A phenylalanine sits at the heart of the binding site on the DUF6795 domain-containing protein from Pseudoalteromonas. It lies on a face of β-strands, with a histidine and a tyrosine nearby and charged side chains around them. The binder is an 87-residue minibinder that meets this face with its own strands and loops. Every structure and every effect on binding described here is computed, not measured.

Target sequence: MFGMFKKQQVDLCSKVQGQLFISGHPAKGIRVHRILTYSGEQEFSDSTVTDSEGCFSLPKYSILSRKPNKPFFESFTHQYIYAEFEGNKSLIWFAKHRGKDELDSFAKKLGNIIGDLTDPEVQFEFNSGVSKVKYFANSRCRWDADFDIVEVFED

Starting binder: MKYYAYIEYTPDGDFTDVVAVKDEDKIHFLVDVRNKEGEEKIVFFKVKVNGDPLEQAKKQIDKIETSEIIKEADKELAKRLIEIVLQ

Backbone model:
Amino acid sequence: MFGMFKKQQVDLCSKVQGQLFISGHPAKGIRVHRILTYSGEQEFSDSTVTDSEGCFSLPKYSILSRKPNKPFFESFTHQYIYAEFEGNKSLIWFAKHRGKDELDSFAKKLGNIIGDLTDPEVQFEFNSGVSKVKYFANSRCRWDADFDIVEVFED
Amino acid sequence: MKYYAYIEYTPDGDFTDVVAVKDEDKIHFLVDVRNKEGEEKIVFFKVKVNGDPLEQAKKQIDKIETSEIIKEADKELAKRLIEIVLQ
């Protein structure tokens, strides 16, 4: 009973930090939106604009919630990040974050978002740090390491 | 921009989740299947808003090869969840 009233911190998304390009040139003035859906129920959003070098950031997004106190409740967050480009939404990051606590592997990817808006989306795998457990994401961005492309999507 | 998410379980205890994010001309799908051993597979695909997005999405699900993680029951559940998401 007593624990049912205590709110817990839920980390919906790590800090996002990155740089966007359009055909190899810094993408200045691009609005980047983040939409976070917690356990299919609550939606949260924010946005920022790229600077003259195409750089942008969004802070770590956390909430206070009593939902983790519920028996059999499963915490997860769908993370959707997109850039407004040429009147369309250009995908930057689409993934499912499992659990209520920040994951180091997600934080590393999100803290190094680098991509060209003219590149195709890819589905890729990255390591969780636990044997045989992989994470998945869809993105127009590219990473130098821990980035196993499974599929390339043409527009 | 719209964002949809649904969660359901098969009788065998497999967990299936479908998320759809609608843009002006495309719908992005994330289908997450996790077996009771905790092994997980996520499949992404896109369909066009024009035409028949439900039919397109069902065809994409049909292309998924069954495995120890994604079983036929999971694919049938995913189709049902997509019907709900696209209502």

Each mutant is made from, and compared with, the template, meaning the best design up to that point. All replacements are in the binder.

The first mutant combines D25K and L30M. Binder D25, in a loop, only grazes target N88, while L30, on strand 3, rests against target H78, F94 and A95. Predicted binding is much stronger, and this mutant becomes the template. M30 keeps the leucine's partners and also reaches target K96, whereas K25 still only grazes N88. Elsewhere, binder H28 gains a hydrogen bond to target E121, and binder D23 loses one to target Y80. The longer, more flexible methionine may fit this surface better, but the effects of the two replacements cannot be separated.

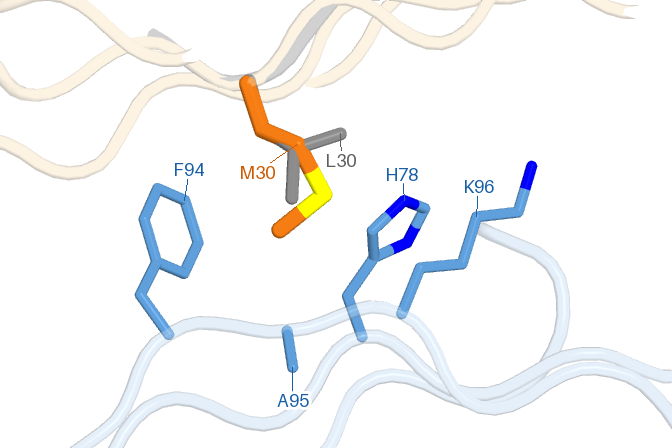
L30M beside target H78, F94, A95 and K96, with the old side chain in gray, the new one in orange and target residues in blue. The close-ups each come from a single predicted structure, whose polar contacts are dashed; the discussion ignores those that don't recur across predictions.

K36P changes a loop lysine that has no lasting contact with the target. The mutant is expected to be a much weaker binder. Proline makes no steady contact either, and binder H28 loses its hold on target E121. Proline restricts the backbone, so it may distort the loop and shift the adjoining strands.

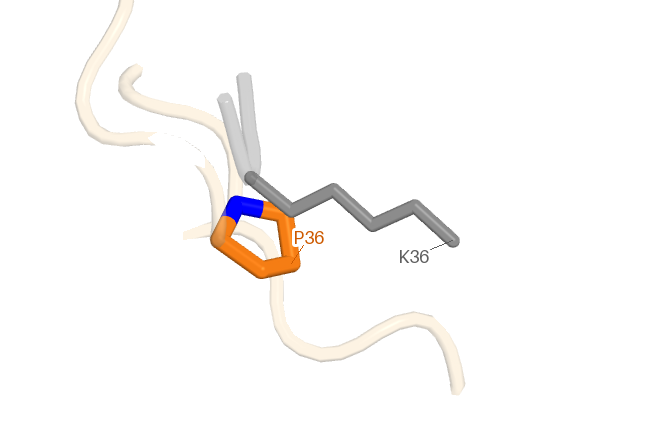
K36P, with no target residue near enough to be drawn.

On strand 3, D32N replaces an aspartate that lies against target K96 and forms salt bridges with both K96 and R98. Predicted binding is much weaker. Asparagine still touches K96 but makes neither bridge, and binder H28 comes away from target F94 and E121. The two side chains are almost the same size, which suggests that the negative charge is what suits this basic patch.

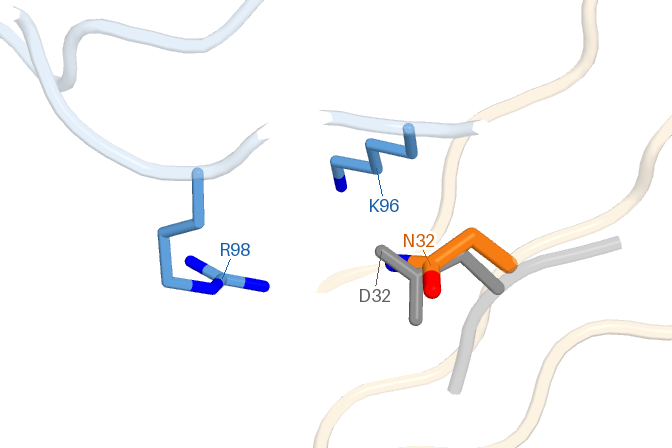
D32N with target K96 and R98.

V21I and R34Y are made together. Binder V21, on strand 2, sits against target Y80 and F94. Binder R34, on strand 3, pairs with target E74 and lies along the like-charged R98. The result is much weaker predicted binding, with no reliable placement of the binder from which to read contacts. Isoleucine may crowd the aromatic rings, and tyrosine cannot keep the salt bridge, so either or both could be responsible.

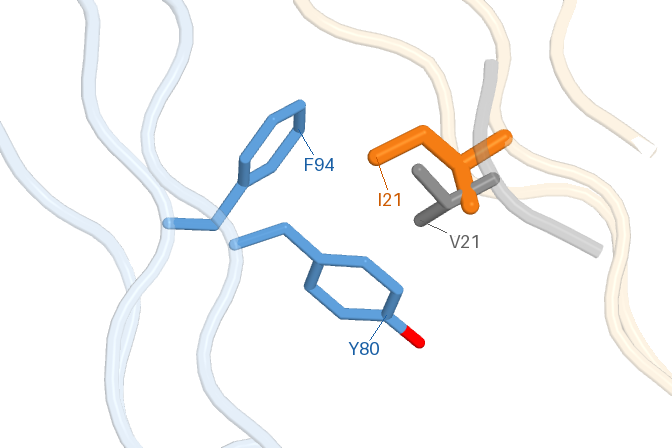
V21I with target Y80 and F94.

D23Y puts an aromatic ring in place of a loop aspartate that touches target K89. This is expected to be a much weaker binder. The tyrosine lies against target Y80 and K89, as binder M1 now does too, but binder H28 loses contact with target F94 and E121. The bulkier loop may gain its packing at the expense of the fit nearer the centre.

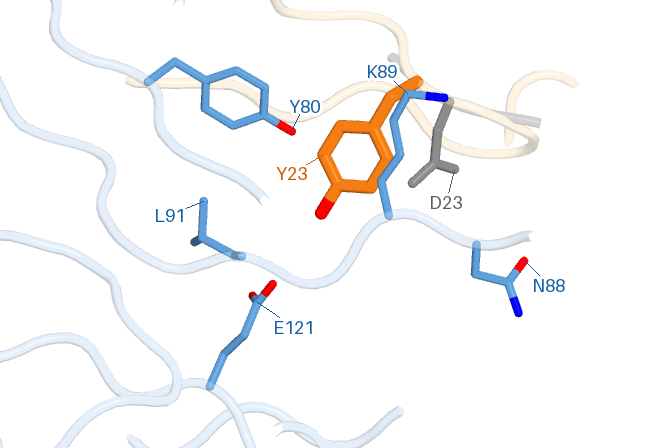
D23Y among target Y80, N88, K89, L91 and E121.

Another mutant pairs Y4S with M30I. Binder Y4, on strand 1, makes no steady contact with the target, while M30 touches target H78, F94, A95 and K96. Predicted binding is far weaker, and the complex cannot be modelled with confidence. Removing the tyrosine ring could loosen the binder's own fold, and the β-branched isoleucine could fit poorly where methionine lay. Neither replacement is tested alone.

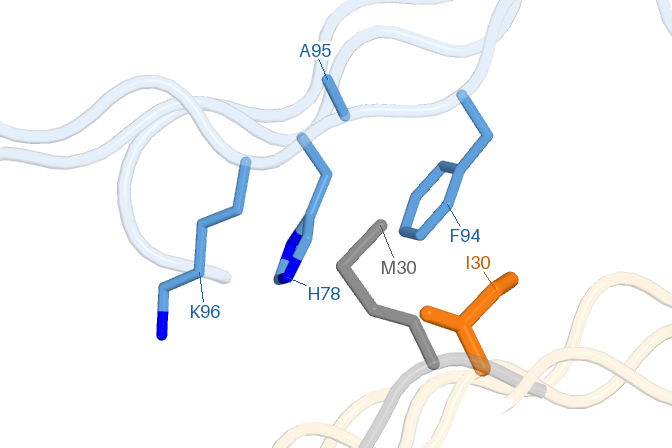
M30I with target H78, F94, A95 and K96.

A5S adds a hydroxyl to a strand 1 alanine that has no persistent target contact. Predicted binding is stronger, and S5 joins the template. The serine only brushes target G40 and H78, but binder M1 now settles against target Y80, Y82 and K89. A few contacts lapse elsewhere, including the backbone hydrogen bond between binder I42 and target Q123. The gain may come from a small change in how the binder's N-terminus sits, since the serine's own contacts explain little.

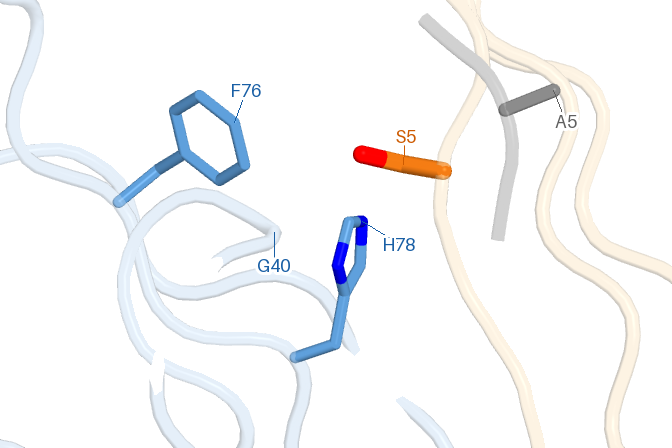
A5S near target G40, F76 and H78.

On strand 4, E40Q neutralizes a glutamate that forms a salt bridge with target R98. Predicted binding is about the same, so the template keeps E40. Glutamine hydrogen-bonds to R98 instead, and the bridge from binder D32 to that arginine is also lost. A neutral polar partner for R98 appears to be enough at this position.

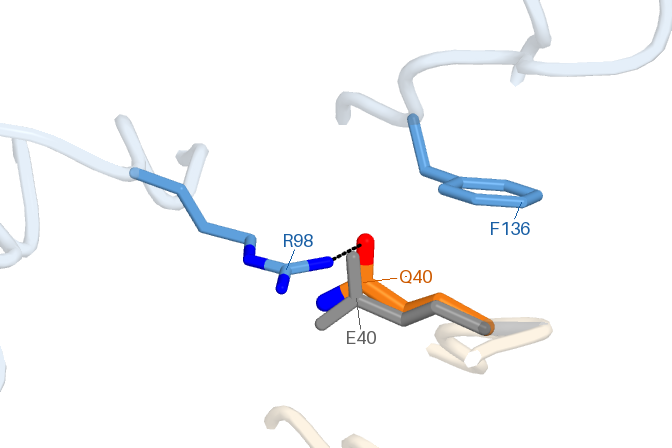
E40Q with target R98 and F136.

E24I exchanges a loop glutamate, salt-bridged to target K89, for a hydrophobic side chain. The mutant is expected to bind much more weakly, and no dependable bound arrangement emerges. Loss of the charge pair is a plausible cause, although a β-branched residue might also be a poor match for the shape of the loop.

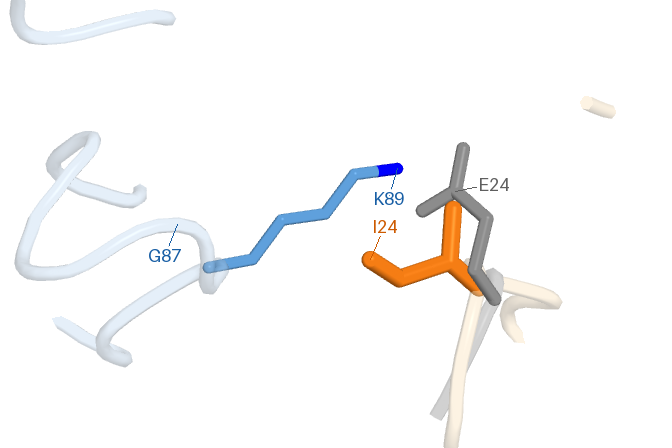
E24I with target G87 and K89.

K2G and K26R replace two lysines at once. Binder K2, in a loop, has no regular target partner, and K26, on strand 3, hydrogen-bonds to the backbone of target K89. Predicted binding is weaker. G2 makes no steady contact, while R26 gives up the hydrogen bond and only skims target D155. Binder H28 also loses its packing with target L91 and F94 and its hydrogen bond to E121. Arginine may not fit the lysine's place, or glycine may make the N-terminus too mobile.

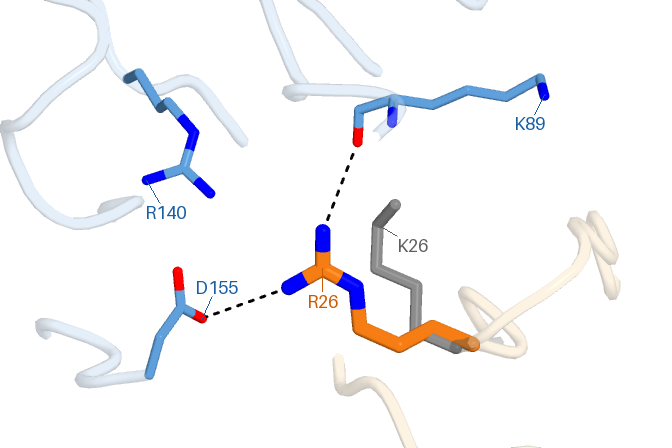
K26R with target K89, R140 and D155.

F44L removes a strand 4 ring that nestles among target F94, Q123, F136, A137 and N138, from a residue that also makes a backbone hydrogen bond to Q123. Predicted binding becomes much weaker. Leucine touches the same residues but lacks the hydrogen bond. Binder H28 also parts from target Y80, and binder K41 loses its salt bridge to target E125. A broad, flat ring probably fills the space by the target's phenylalanines in a way that leucine cannot.

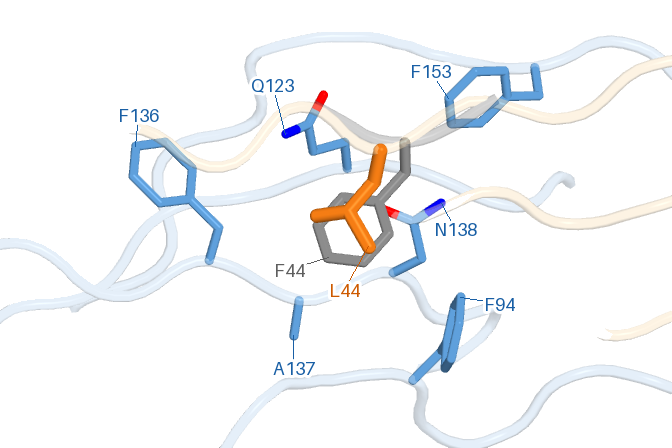
F44L among target F94, Q123, F136, A137, N138 and F153.

Further along strand 4, K46N replaces a lysine that bridges to target E121 and D155 but also sits near the positive R140. Predicted binding is essentially unchanged, and the template stays as it is. Asparagine hydrogen-bonds to E121, and binder K26 leaves the backbone of target K89 to form its own salt bridge with E121. This exchange of partners may make up for the missing lysine.

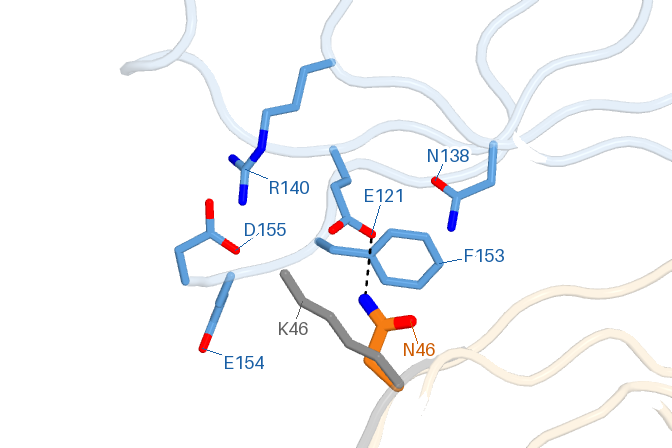
K46N with target residues including E121, R140 and D155.

Y3I alters a loop tyrosine that touches target T37 and H78 in the starting design but has no steady contact in the current template. The mutant is expected to be a stronger binder and becomes the template. Isoleucine lies against target I35, T37, H78 and Y80, although binder M30 loses touch with H78 and binder D32 no longer bridges to target R98. A compact hydrophobic side chain seems to seat on this patch more readily than the long tyrosine.

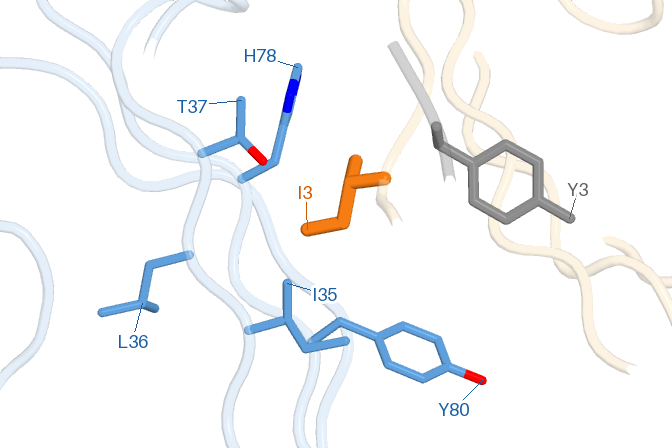
Y3I with target I35, L36, T37, H78 and Y80.

F44V returns to the binder phenylalanine that contacts target F94, Q123, F136, A137 and N138. Here predicted binding is much weaker. Valine reaches only F94 and N138, the backbone hydrogen bond to Q123 is gone, and binder I3 slips off target H78 and Y80. Taken with the leucine mutant, this suggests that hydrophobic character alone is not enough at position 44, and that the size or shape of the ring matters.

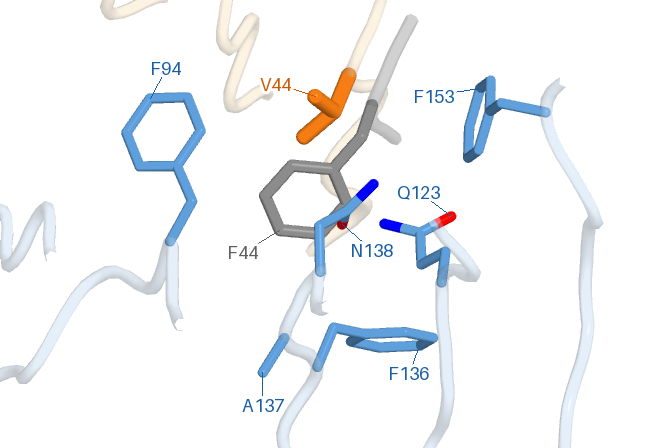
F44V among target F94, Q123, F136, A137, N138 and F153.

I3N places a polar amide where isoleucine meets target I35, T37, H78 and Y80. A much weaker binder is expected. Asparagine makes only glancing contact with target I35 and E43, and binder H28 separates from target Y80. Binder D32 regains its bridge to target R98, apparently without making up the loss. Since asparagine is close to isoleucine in size, the patch probably favors a nonpolar surface as well as a compact one.

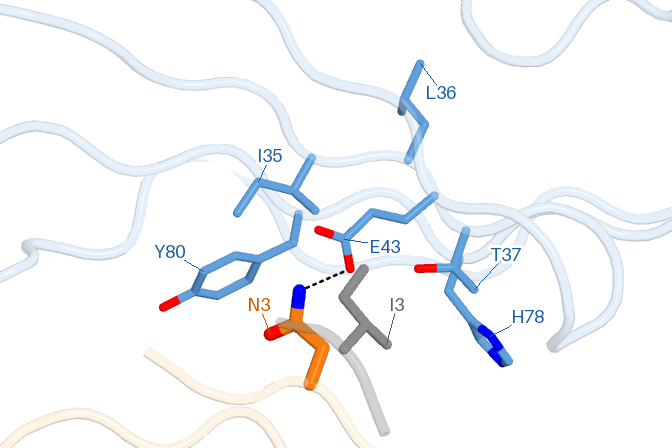
I3N with target I35, L36, T37, E43, H78 and Y80.

Y9R and V43F come as a pair. Binder Y9, on strand 1, hydrogen-bonds to target E74, and V43, on strand 4, scarcely reaches target Q123. Predicted binding stays about level, and neither replacement is kept. Arginine forms no steady contact despite the nearby glutamate, and F43 is as marginal as the valine. Binder D32 bridges to target R98 again, and binder F44 picks up target F153. Both positions may be tolerant, or opposing effects may cancel.

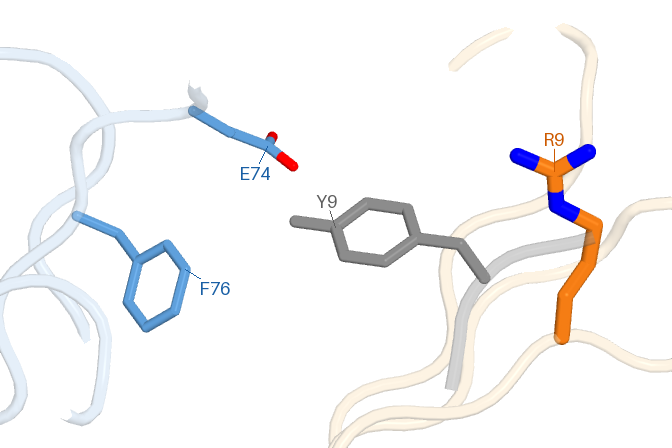
Y9R with target E74 and F76.

On strand 2, F15I replaces a phenylalanine in light contact with target E74 and K96. The mutant is expected to bind about as well as the template, which keeps F15. Isoleucine has no lasting target contact. Binder Y9 loses its hydrogen bond to target E74, while binder M30 regains target H78 and binder D32 regains target R98. The ring at position 15 seems to add little to the interface.

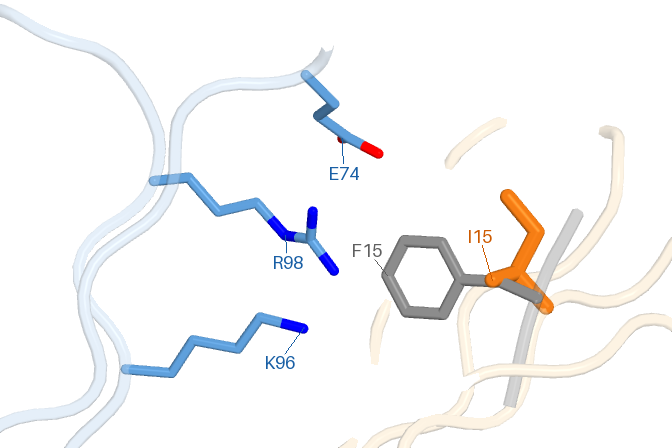
F15I with target E74, K96 and R98.

The best design overall carries Y3I, A5S, D25K and L30M. Its predicted binding is much stronger than that of the starting binder, and its interface is modelled with confidence.

Final binder: MKIYSYIEYTPDGDFTDVVAVKDEKKIHFMVDVRNKEGEEKIVFFKVKVNGDPLEQAKKQIDKIETSEIIKEADKELAKRLIEIVLQ

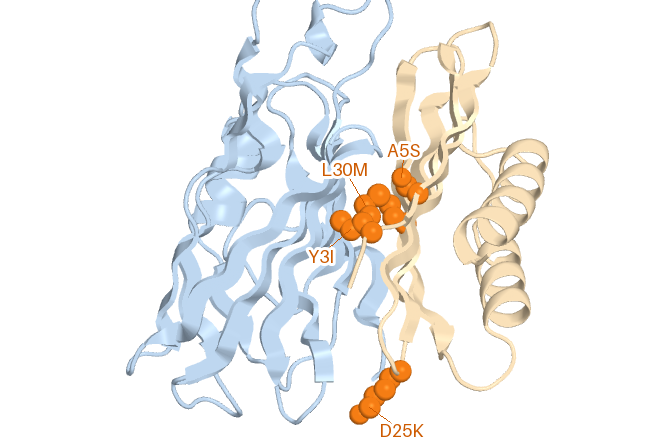
The whole final complex, with the target in pale blue, the binder in pale orange and the side chains that differ from the start as orange spheres.

Against this target, the predictions favor a binder that covers the aromatic centre with well-fitted nonpolar side chains. Binder position 44 does best with phenylalanine, lying by target F94 and F136, and position 3 with a compact hydrophobic residue such as isoleucine against target I35, T37, H78 and Y80. Binder V19, V21 and M30 also cover target F94, though the benefit of M30 is seen only together with K25. Serine is preferred to alanine at position 5. Binder H28 is never replaced, but its contacts with target Y80, F94 or E121 fade in many mutants with weaker predicted binding, so its fit looks worth preserving.

Around the centre, the predictions favor acidic residues at binder positions 32 and 24, facing target K96 and K89 respectively. Neutral hydrogen-bonding side chains serve about as well as charged ones at positions 40 and 46. The replacements to avoid are smaller aliphatic residues at position 44, asparagine at 3 or 32, isoleucine at 24, a bulky ring at 23 and proline at 36, even though that loop position makes no steady contact with the target.